Client: My target is a bacterial antibiotic biosynthesis monooxygenase: MRHDAPLTEREDTARPAPGGPHAFTVEFRLKPGCAEAFMDLLTPVLDAMRHEPTFINAVLHRDPEDANRFMLYETWADLQDVIEVQIGRPYRQAFWDRLPDLLAEPRRIGTWQPMRSDFAFFSAW

The starting antibody Fv is: VH: QVQLVQSGAEVKKPGASVKVSCKASGYNIGNHPVNWMRQAPGQGLEWMGWIFPYLHRTTYADKFQGRVTFTLDTSISTAYMELSRLRSDDTAVYYCARLILKMNPKDYWGQGTLVTVSS VL: DVVMTQSPLSLPVTLGQPASISCRSSQSIKLYDGLDLLHWYLQKPGQSPQLLIYLASNRYSGVPDRFSGSGSGTDFTLKISRVEAEDVGVYYCMQDRHLPFTFGQGTKLEIK

This is the structural model for those sequences.
Amino acid sequence: MRHDAPLTEREDTARPAPGGPHAFTVEFRLKPGCAEAFMDLLTPVLDAMRHEPTFINAVLHRDPEDANRFMLYETWADLQDVIEVQIGRPYRQAFWDRLPDLLAEPRRIGTWQPMRSDFAFFSAW
Amino acid sequence: QVQLVQSGAEVKKPGASVKVSCKASGYNIGNHPVNWMRQAPGQGLEWMGWIFPYLHRTTYADKFQGRVTFTLDTSISTAYMELSRLRSDDTAVYYCARLILKMNPKDYWGQGTLVTVSS
Amino acid sequence: DVVMTQSPLSLPVTLGQPASISCRSSQSIKLYDGLDLLHWYLQKPGQSPQLLIYLASNRYSGVPDRFSGSGSGTDFTLKISRVEAEDVGVYYCMQDRHLPFTFGQGTKLEIK
Repeated sequence: MRHDAPLTEREDTARPAPGGPHAFTVEFRLKPGCAEAFMDLLTPVLDAMRHEPTFINAVLHRDPEDANRFMLYETWADLQDVIEVQIGRPYRQAFWDRLPDLLAEPRRIGTWQPMRSDFAFFSAW
Repeated sequence: QVQLVQSGAEVKKPGASVKVSCKASGYNIGNHPVNWMRQAPGQGLEWMGWIFPYLHRTTYADKFQGRVTFTLDTSISTAYMELSRLRSDDTAVYYCARLILKMNPKDYWGQGTLVTVSS
Repeated sequence: DVVMTQSPLSLPVTLGQPASISCRSSQSIKLYDGLDLLHWYLQKPGQSPQLLIYLASNRYSGVPDRFSGSGSGTDFTLKISRVEAEDVGVYYCMQDRHLPFTFGQGTKLEIK
């Protein structure tokens, strides 16, 4: 379900340059019993990718009403870098190889250009 | 061995549409961008855009926006380019290609499809 | 759009002699890791383009070692150390750093 934030409505007048940052939303719906294996495979990817020079941020979400549903929000500095480099990183390959076996359905992916960013970090984490 | 095989030449009238197919063998077409280029007779190469199913992303060069549509049928490993409201200056050889990427340095082109638009 | 400008546009060469083609981009085509997203193609008469050099200086599989590429940022060069009859065709530089991807105008190499 998409958040209907009032701030996005007031920002419709500008469009970022095509080569600027890109955000991705990736929804995973897992087969029952697969969440632990999913996290075991995804965690090393997240731990490595945060050190990439083009990495901006990532937030992994769990559906509070469905233990088998996750959403990864991630932002990268450049779309072409994601295509040329990030997708092909060796540290992602175990996750890609095993993911189809864990999914109840194919991933749902949205691609976005950030227009405004307001973050506060969770200091207690 | 990787191959991109395109549909045959087409002759069209102005105002019509053309749909060119590009069948991939030897790799999973859904995992790599499919680029479309064209080349008018005696002219240089022009990038038309791409479809990249992995990211659910399709990009059209501005010149073709509104007239071109890229689609993909992964079940038969075939990409399609449809160009509508054809004009005589759309006469060209149309290519599909998997262009080289830094982390996957393979480059493959289809044989080209001549589309002739004449009254 | 990034404009790719080739020079010369017509290049008559005597067999066995060297040839050099320049390509300049209107802006940097360097990726964040410092590599240039610049590629050289040869289109022989009646054929699809074939890749010669990728990432400015890497020779693609099956390409003879008489072909070499150099340059960085916005200025790039393709060299052929000894031109052979099979080298006839149109040479294109191409950038895929910035959308839309763009090609140079082409350099027609001919044996004189």

How does it sit?

Consultant: The structures and binding effects I describe all come from prediction, not measurement. Numbering is sequential along each chain, with H: and L: marking heavy and light chain residues and no prefix on target residues.

The site centers on a target helix running from L79 to G88. In CDR-H2, H:W50, H:F52, H:Y54 and H:L55 gather around its hydrophobic I83 and I87, while CDR-H3 lies along E84, V85 and G88. The light chain covers the start of the helix, where L:R97 forms a salt bridge with D78.

Client: What does H:R57->L do?

Consultant: Predicted affinity rises. The arginine in CDR-H2 hydrogen-bonds to the target's H22, whereas leucine rests against L79 and T111. Covering that largely nonpolar patch appears to be worth more than the polar link. This mutant becomes the incumbent, the design that further mutations build on and are compared with.

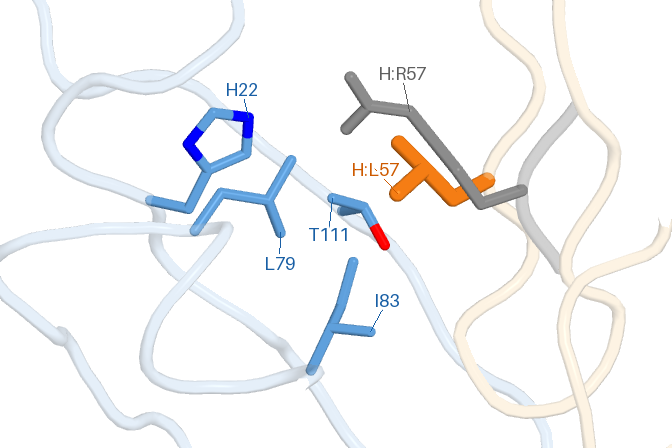
H:R57->L beside target H22, L79, I83 and T111, with the old side chain gray, the new one orange and target residues blue. The close-ups each come from a single predicted structure, whose polar contacts are dashed; a bond that most other predictions lack is treated as absent in the text.

Client: And H:H56->N + H:K102->V?

Consultant: The pair outperforms the incumbent in silico, and both mutations are carried forward. Asparagine, like histidine, touches I109 and hydrogen-bonds to its backbone. In CDR-H3, valine keeps the backbone hydrogen bond to E84, adds a backbone-to-backbone one, and settles against E84 and V85, although H:M103 loses its packing with E84. The closer fit at H:102 may help, but the mutations arrive together, so neither can take the credit.

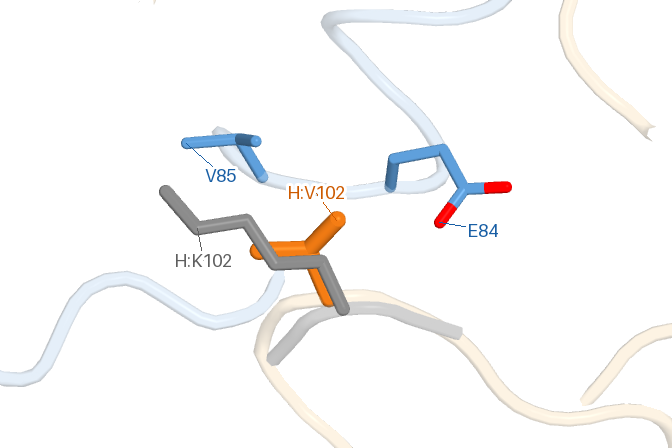
H:K102->V with target E84 and V85.

Client: What about H:N56->F?

Consultant: The modelled interaction gets weaker, so asparagine stays. Phenylalanine still contacts I109, but its ring cannot hydrogen-bond to that residue's backbone. The neighboring H:L55 also loses its backbone hydrogen bond to T111. Either loss could contribute.

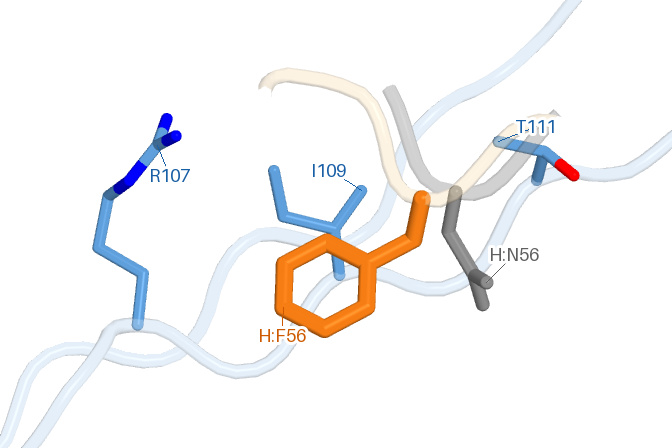
H:N56->F with target R107, I109 and T111.

Client: How does H:M103->E fare?

Consultant: Predicted affinity is about level, and the incumbent stands. Glutamate preserves this CDR-H3 position's backbone bond with E84 and its contacts with V85 and G88, exchanging contact with P90 for a salt bridge to R89. The cost of drawing charges out of water may cancel what the bridge offers.

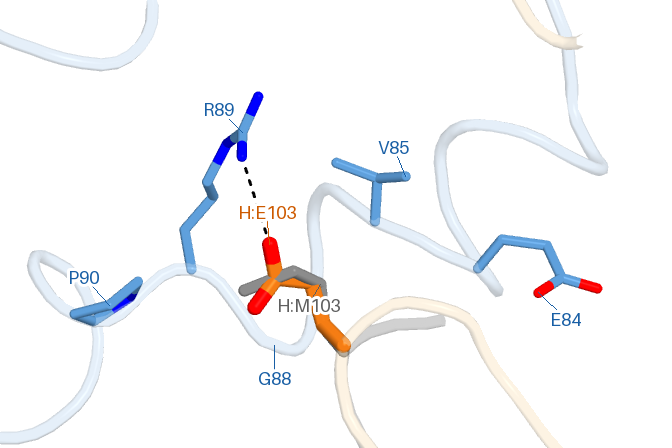
H:M103->E with target E84, V85, G88, R89 and P90.

Client: On the light chain, what happens with L:F101->D?

Consultant: The predicted effect is neutral, and the mutation is not kept. The CDR-L3 phenylalanine leans on Q80, while aspartate finds no lasting partner. That suggests the ring's contact contributes little.

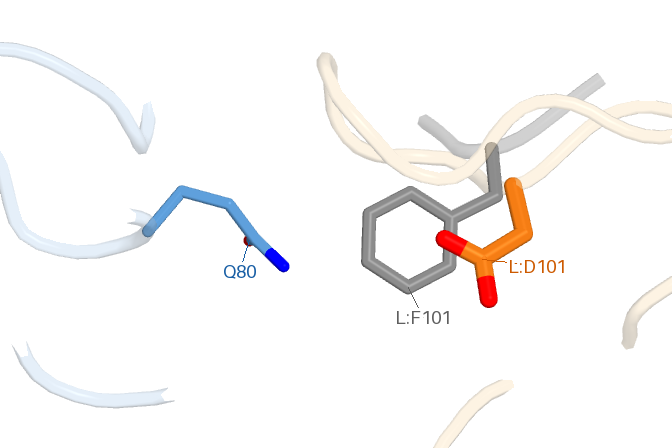
L:F101->D with target Q80.

Client: And H:L101->I?

Consultant: It performs much like the incumbent in silico, so leucine remains. Leucine reaches from CDR-H3 to both I83 and E84, but isoleucine, which branches nearer the backbone, meets only E84. Touching I83 from here seems dispensable, perhaps because CDR-H2 already covers it.

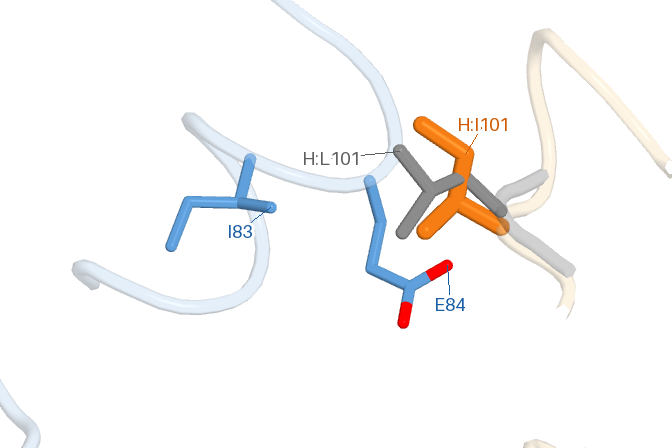
H:L101->I with target I83 and E84.

Client: What comes of H:Y54->F?

Consultant: This mutant is expected to be a stronger binder and becomes the incumbent. Removing the hydroxyl costs a hydrogen bond to W96, yet the ring still nestles among I87, W96 and R107, and the backbone bond to R107 survives. Nearby, H:L57 takes over contact with I83 from H:L55, which also loses its backbone bond to T111, and L:L99 parts from P18.

This mostly hydrophobic spot may suit a ring that has no hydroxyl to strip of water, though the contacts alone do not explain the gain.

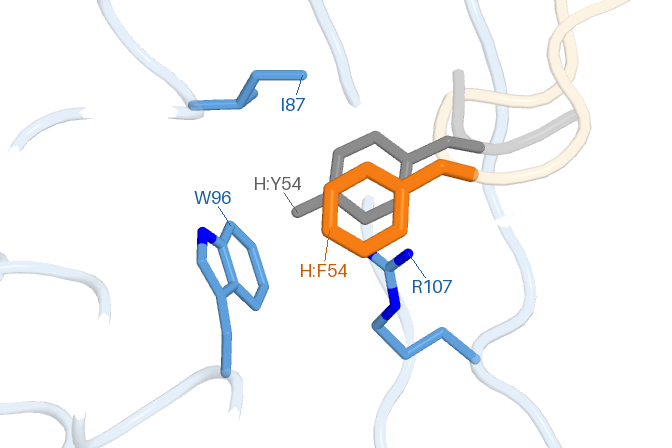
H:Y54->F with target I87, W96 and R107.

Client: How about H:V102->I?

Consultant: The modelled interaction is essentially unchanged, so valine is retained. Isoleucine makes the same backbone bond to E84 and lies against E84 and V85 as valine does, while L:Y32 picks up a contact with A77. There seems to be room for the extra carbon but no reward for it.

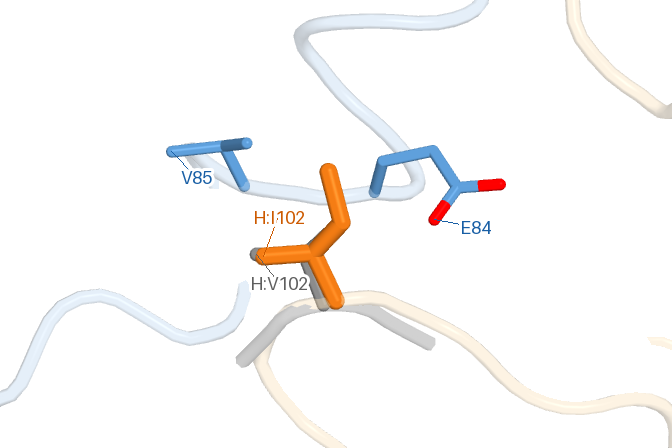
H:V102->I with target E84 and V85.

Client: What does H:L57->N give?

Consultant: Predicted affinity falls, and leucine keeps its place. It fits against L79, I83 and T111, whereas asparagine only grazes the target's H22 and L79. The side chains are similar in size, so this result, taken with the arginine comparison, suggests that hydrophobic character is what matters here.

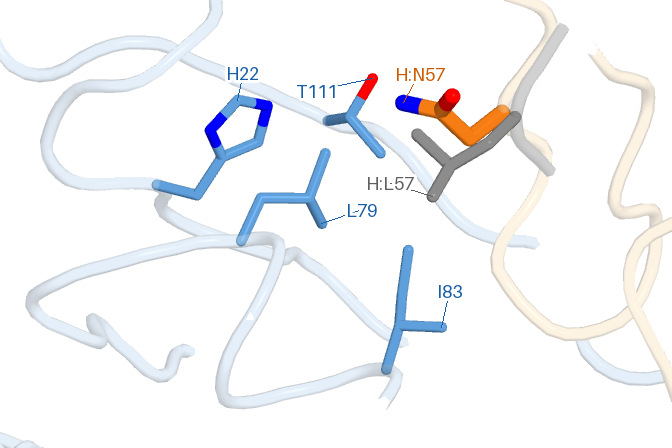
H:L57->N with target H22, L79, I83 and T111.

Client: And H:L101->T?

Consultant: Predicted binding hardly moves, and the incumbent carries on. In this background leucine contacts only E84, which the smaller, more polar threonine also manages. As with isoleucine, the position looks tolerant.

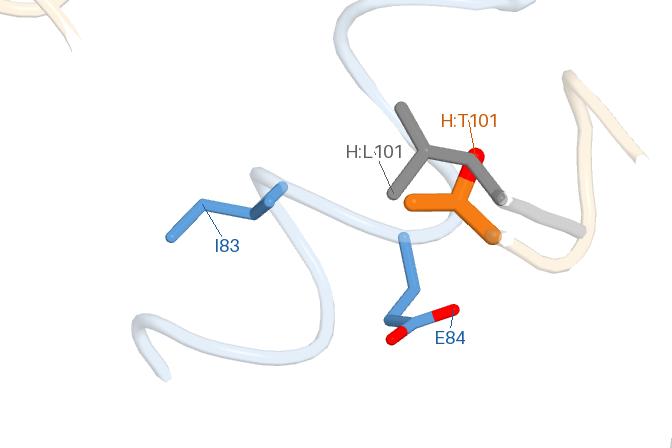
H:L101->T with target I83 and E84.

Client: What is the effect of H:F52->S?

Consultant: The predicted effect is negative, so the mutation is dropped. Phenylalanine spans I83 and I87, a helical turn apart, and serine holds no stable contact with the target. H:L55 regains I83 and its bond to T111, and L:L99 returns to P18, while H:L57 lets go of I83. Those shifts apparently cannot make up for taking a ring off the helix's hydrophobic face.

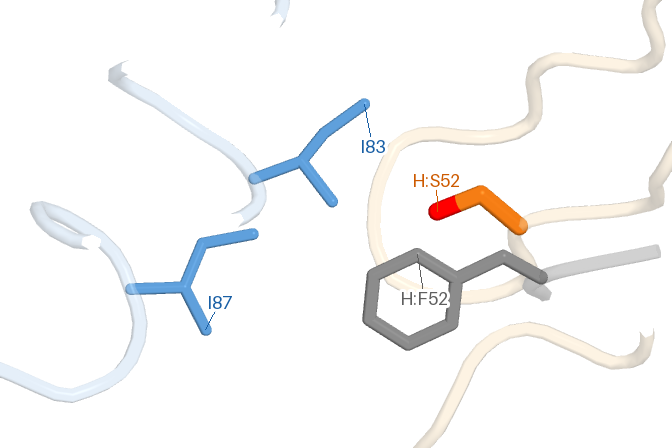
H:F52->S with target I83 and I87.

Client: How does H:N56->F behave now that H:F54 is present?

Consultant: It underperforms in silico here too, and asparagine is kept. Contact with I109 persists while the hydrogen bond to its backbone disappears. This incumbent already lacks the bond between H:L55 and T111, which makes the lost I109 bond the likelier cause in both backgrounds, although the ring's bulk could also matter.

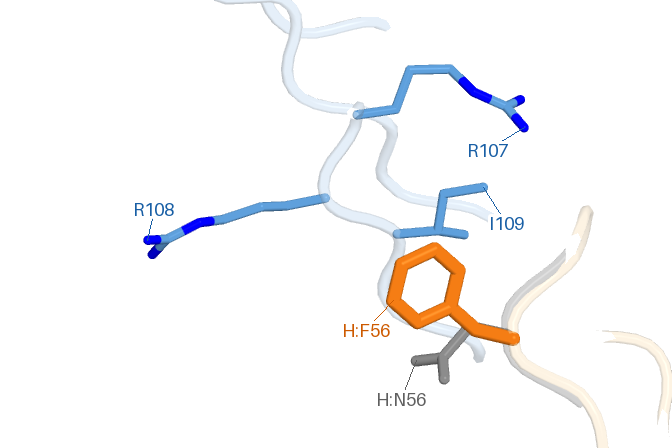
H:N56->F with target R107, R108 and I109.

Client: What about L:L37->I?

Consultant: It is expected to bind about as well as the incumbent and is not adopted. The CDR-L1 leucine sits against E84, which isoleucine scarcely reaches. Elsewhere, H:L55 recovers its T111 bond and replaces H:L57 on I83, and H:Q65 meets R15. These changes may be minor or may offset one another.

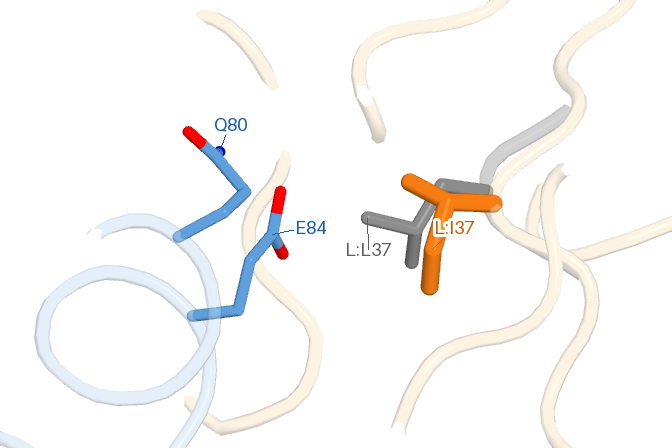
L:L37->I with target Q80 and E84.

Client: And L:L31->N?

Consultant: Predicted affinity holds steady, leaving the incumbent in place. Leucine's contact with D81 gives way to a faint brush of asparagine against V85, while L:D33, also in CDR-L1, gains a salt bridge with R89. The loop seems able to trade one modest interaction for another.

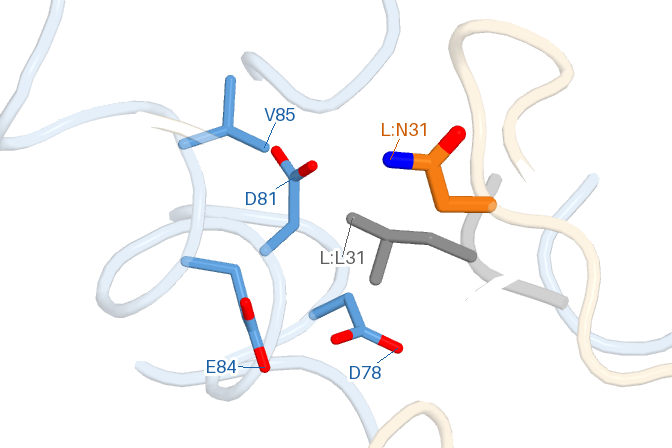
L:L31->N with target D78, D81, E84 and V85.

Client: Which design comes out best overall?

Consultant: The one carrying H:Y54->F + H:H56->N + H:R57->L + H:K102->V. It is expected to be a far stronger binder than the start, and its interface is modelled with confidence.

Its sequence is: VH: QVQLVQSGAEVKKPGASVKVSCKASGYNIGNHPVNWMRQAPGQGLEWMGWIFPFLNLTTYADKFQGRVTFTLDTSISTAYMELSRLRSDDTAVYYCARLILVMNPKDYWGQGTLVTVSS VL: DVVMTQSPLSLPVTLGQPASISCRSSQSIKLYDGLDLLHWYLQKPGQSPQLLIYLASNRYSGVPDRFSGSGSGTDFTLKISRVEAEDVGVYYCMQDRHLPFTFGQGTKLEIK

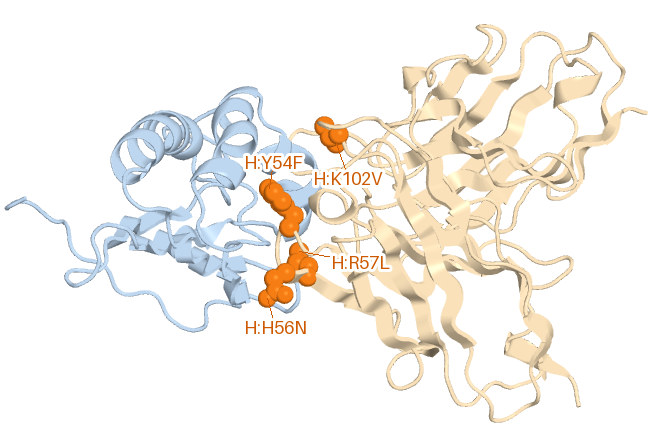
The whole final complex, with the target pale blue, the binder pale orange and side chains that differ from the start as orange spheres.

Client: So what does this target want from a binder?

Consultant: The predictions favor a hydrophobic CDR-H2 over the target's L79, I83, I87 and W96. That means an aromatic ring at H:52, phenylalanine in preference to tyrosine at H:54, and leucine at H:57. The exception is H:56, where they favor a side chain such as asparagine that can hydrogen-bond to the I109 backbone.

CDR-H3 holds E84 through its backbone, with valine or isoleucine serving equally at H:102. H:W50, H:L55, L:Y32, L:D96 and L:R97 also line the interface, but their preferences are untested. H:101, H:103, L:31, L:37 and L:101 accept the substitutions tried, and the mutants that add a salt bridge to R89 bring no net predicted gain.

The choices to avoid, on these predictions, are a small polar residue at H:52, a charged or polar one at H:57, and a nonpolar ring at H:56.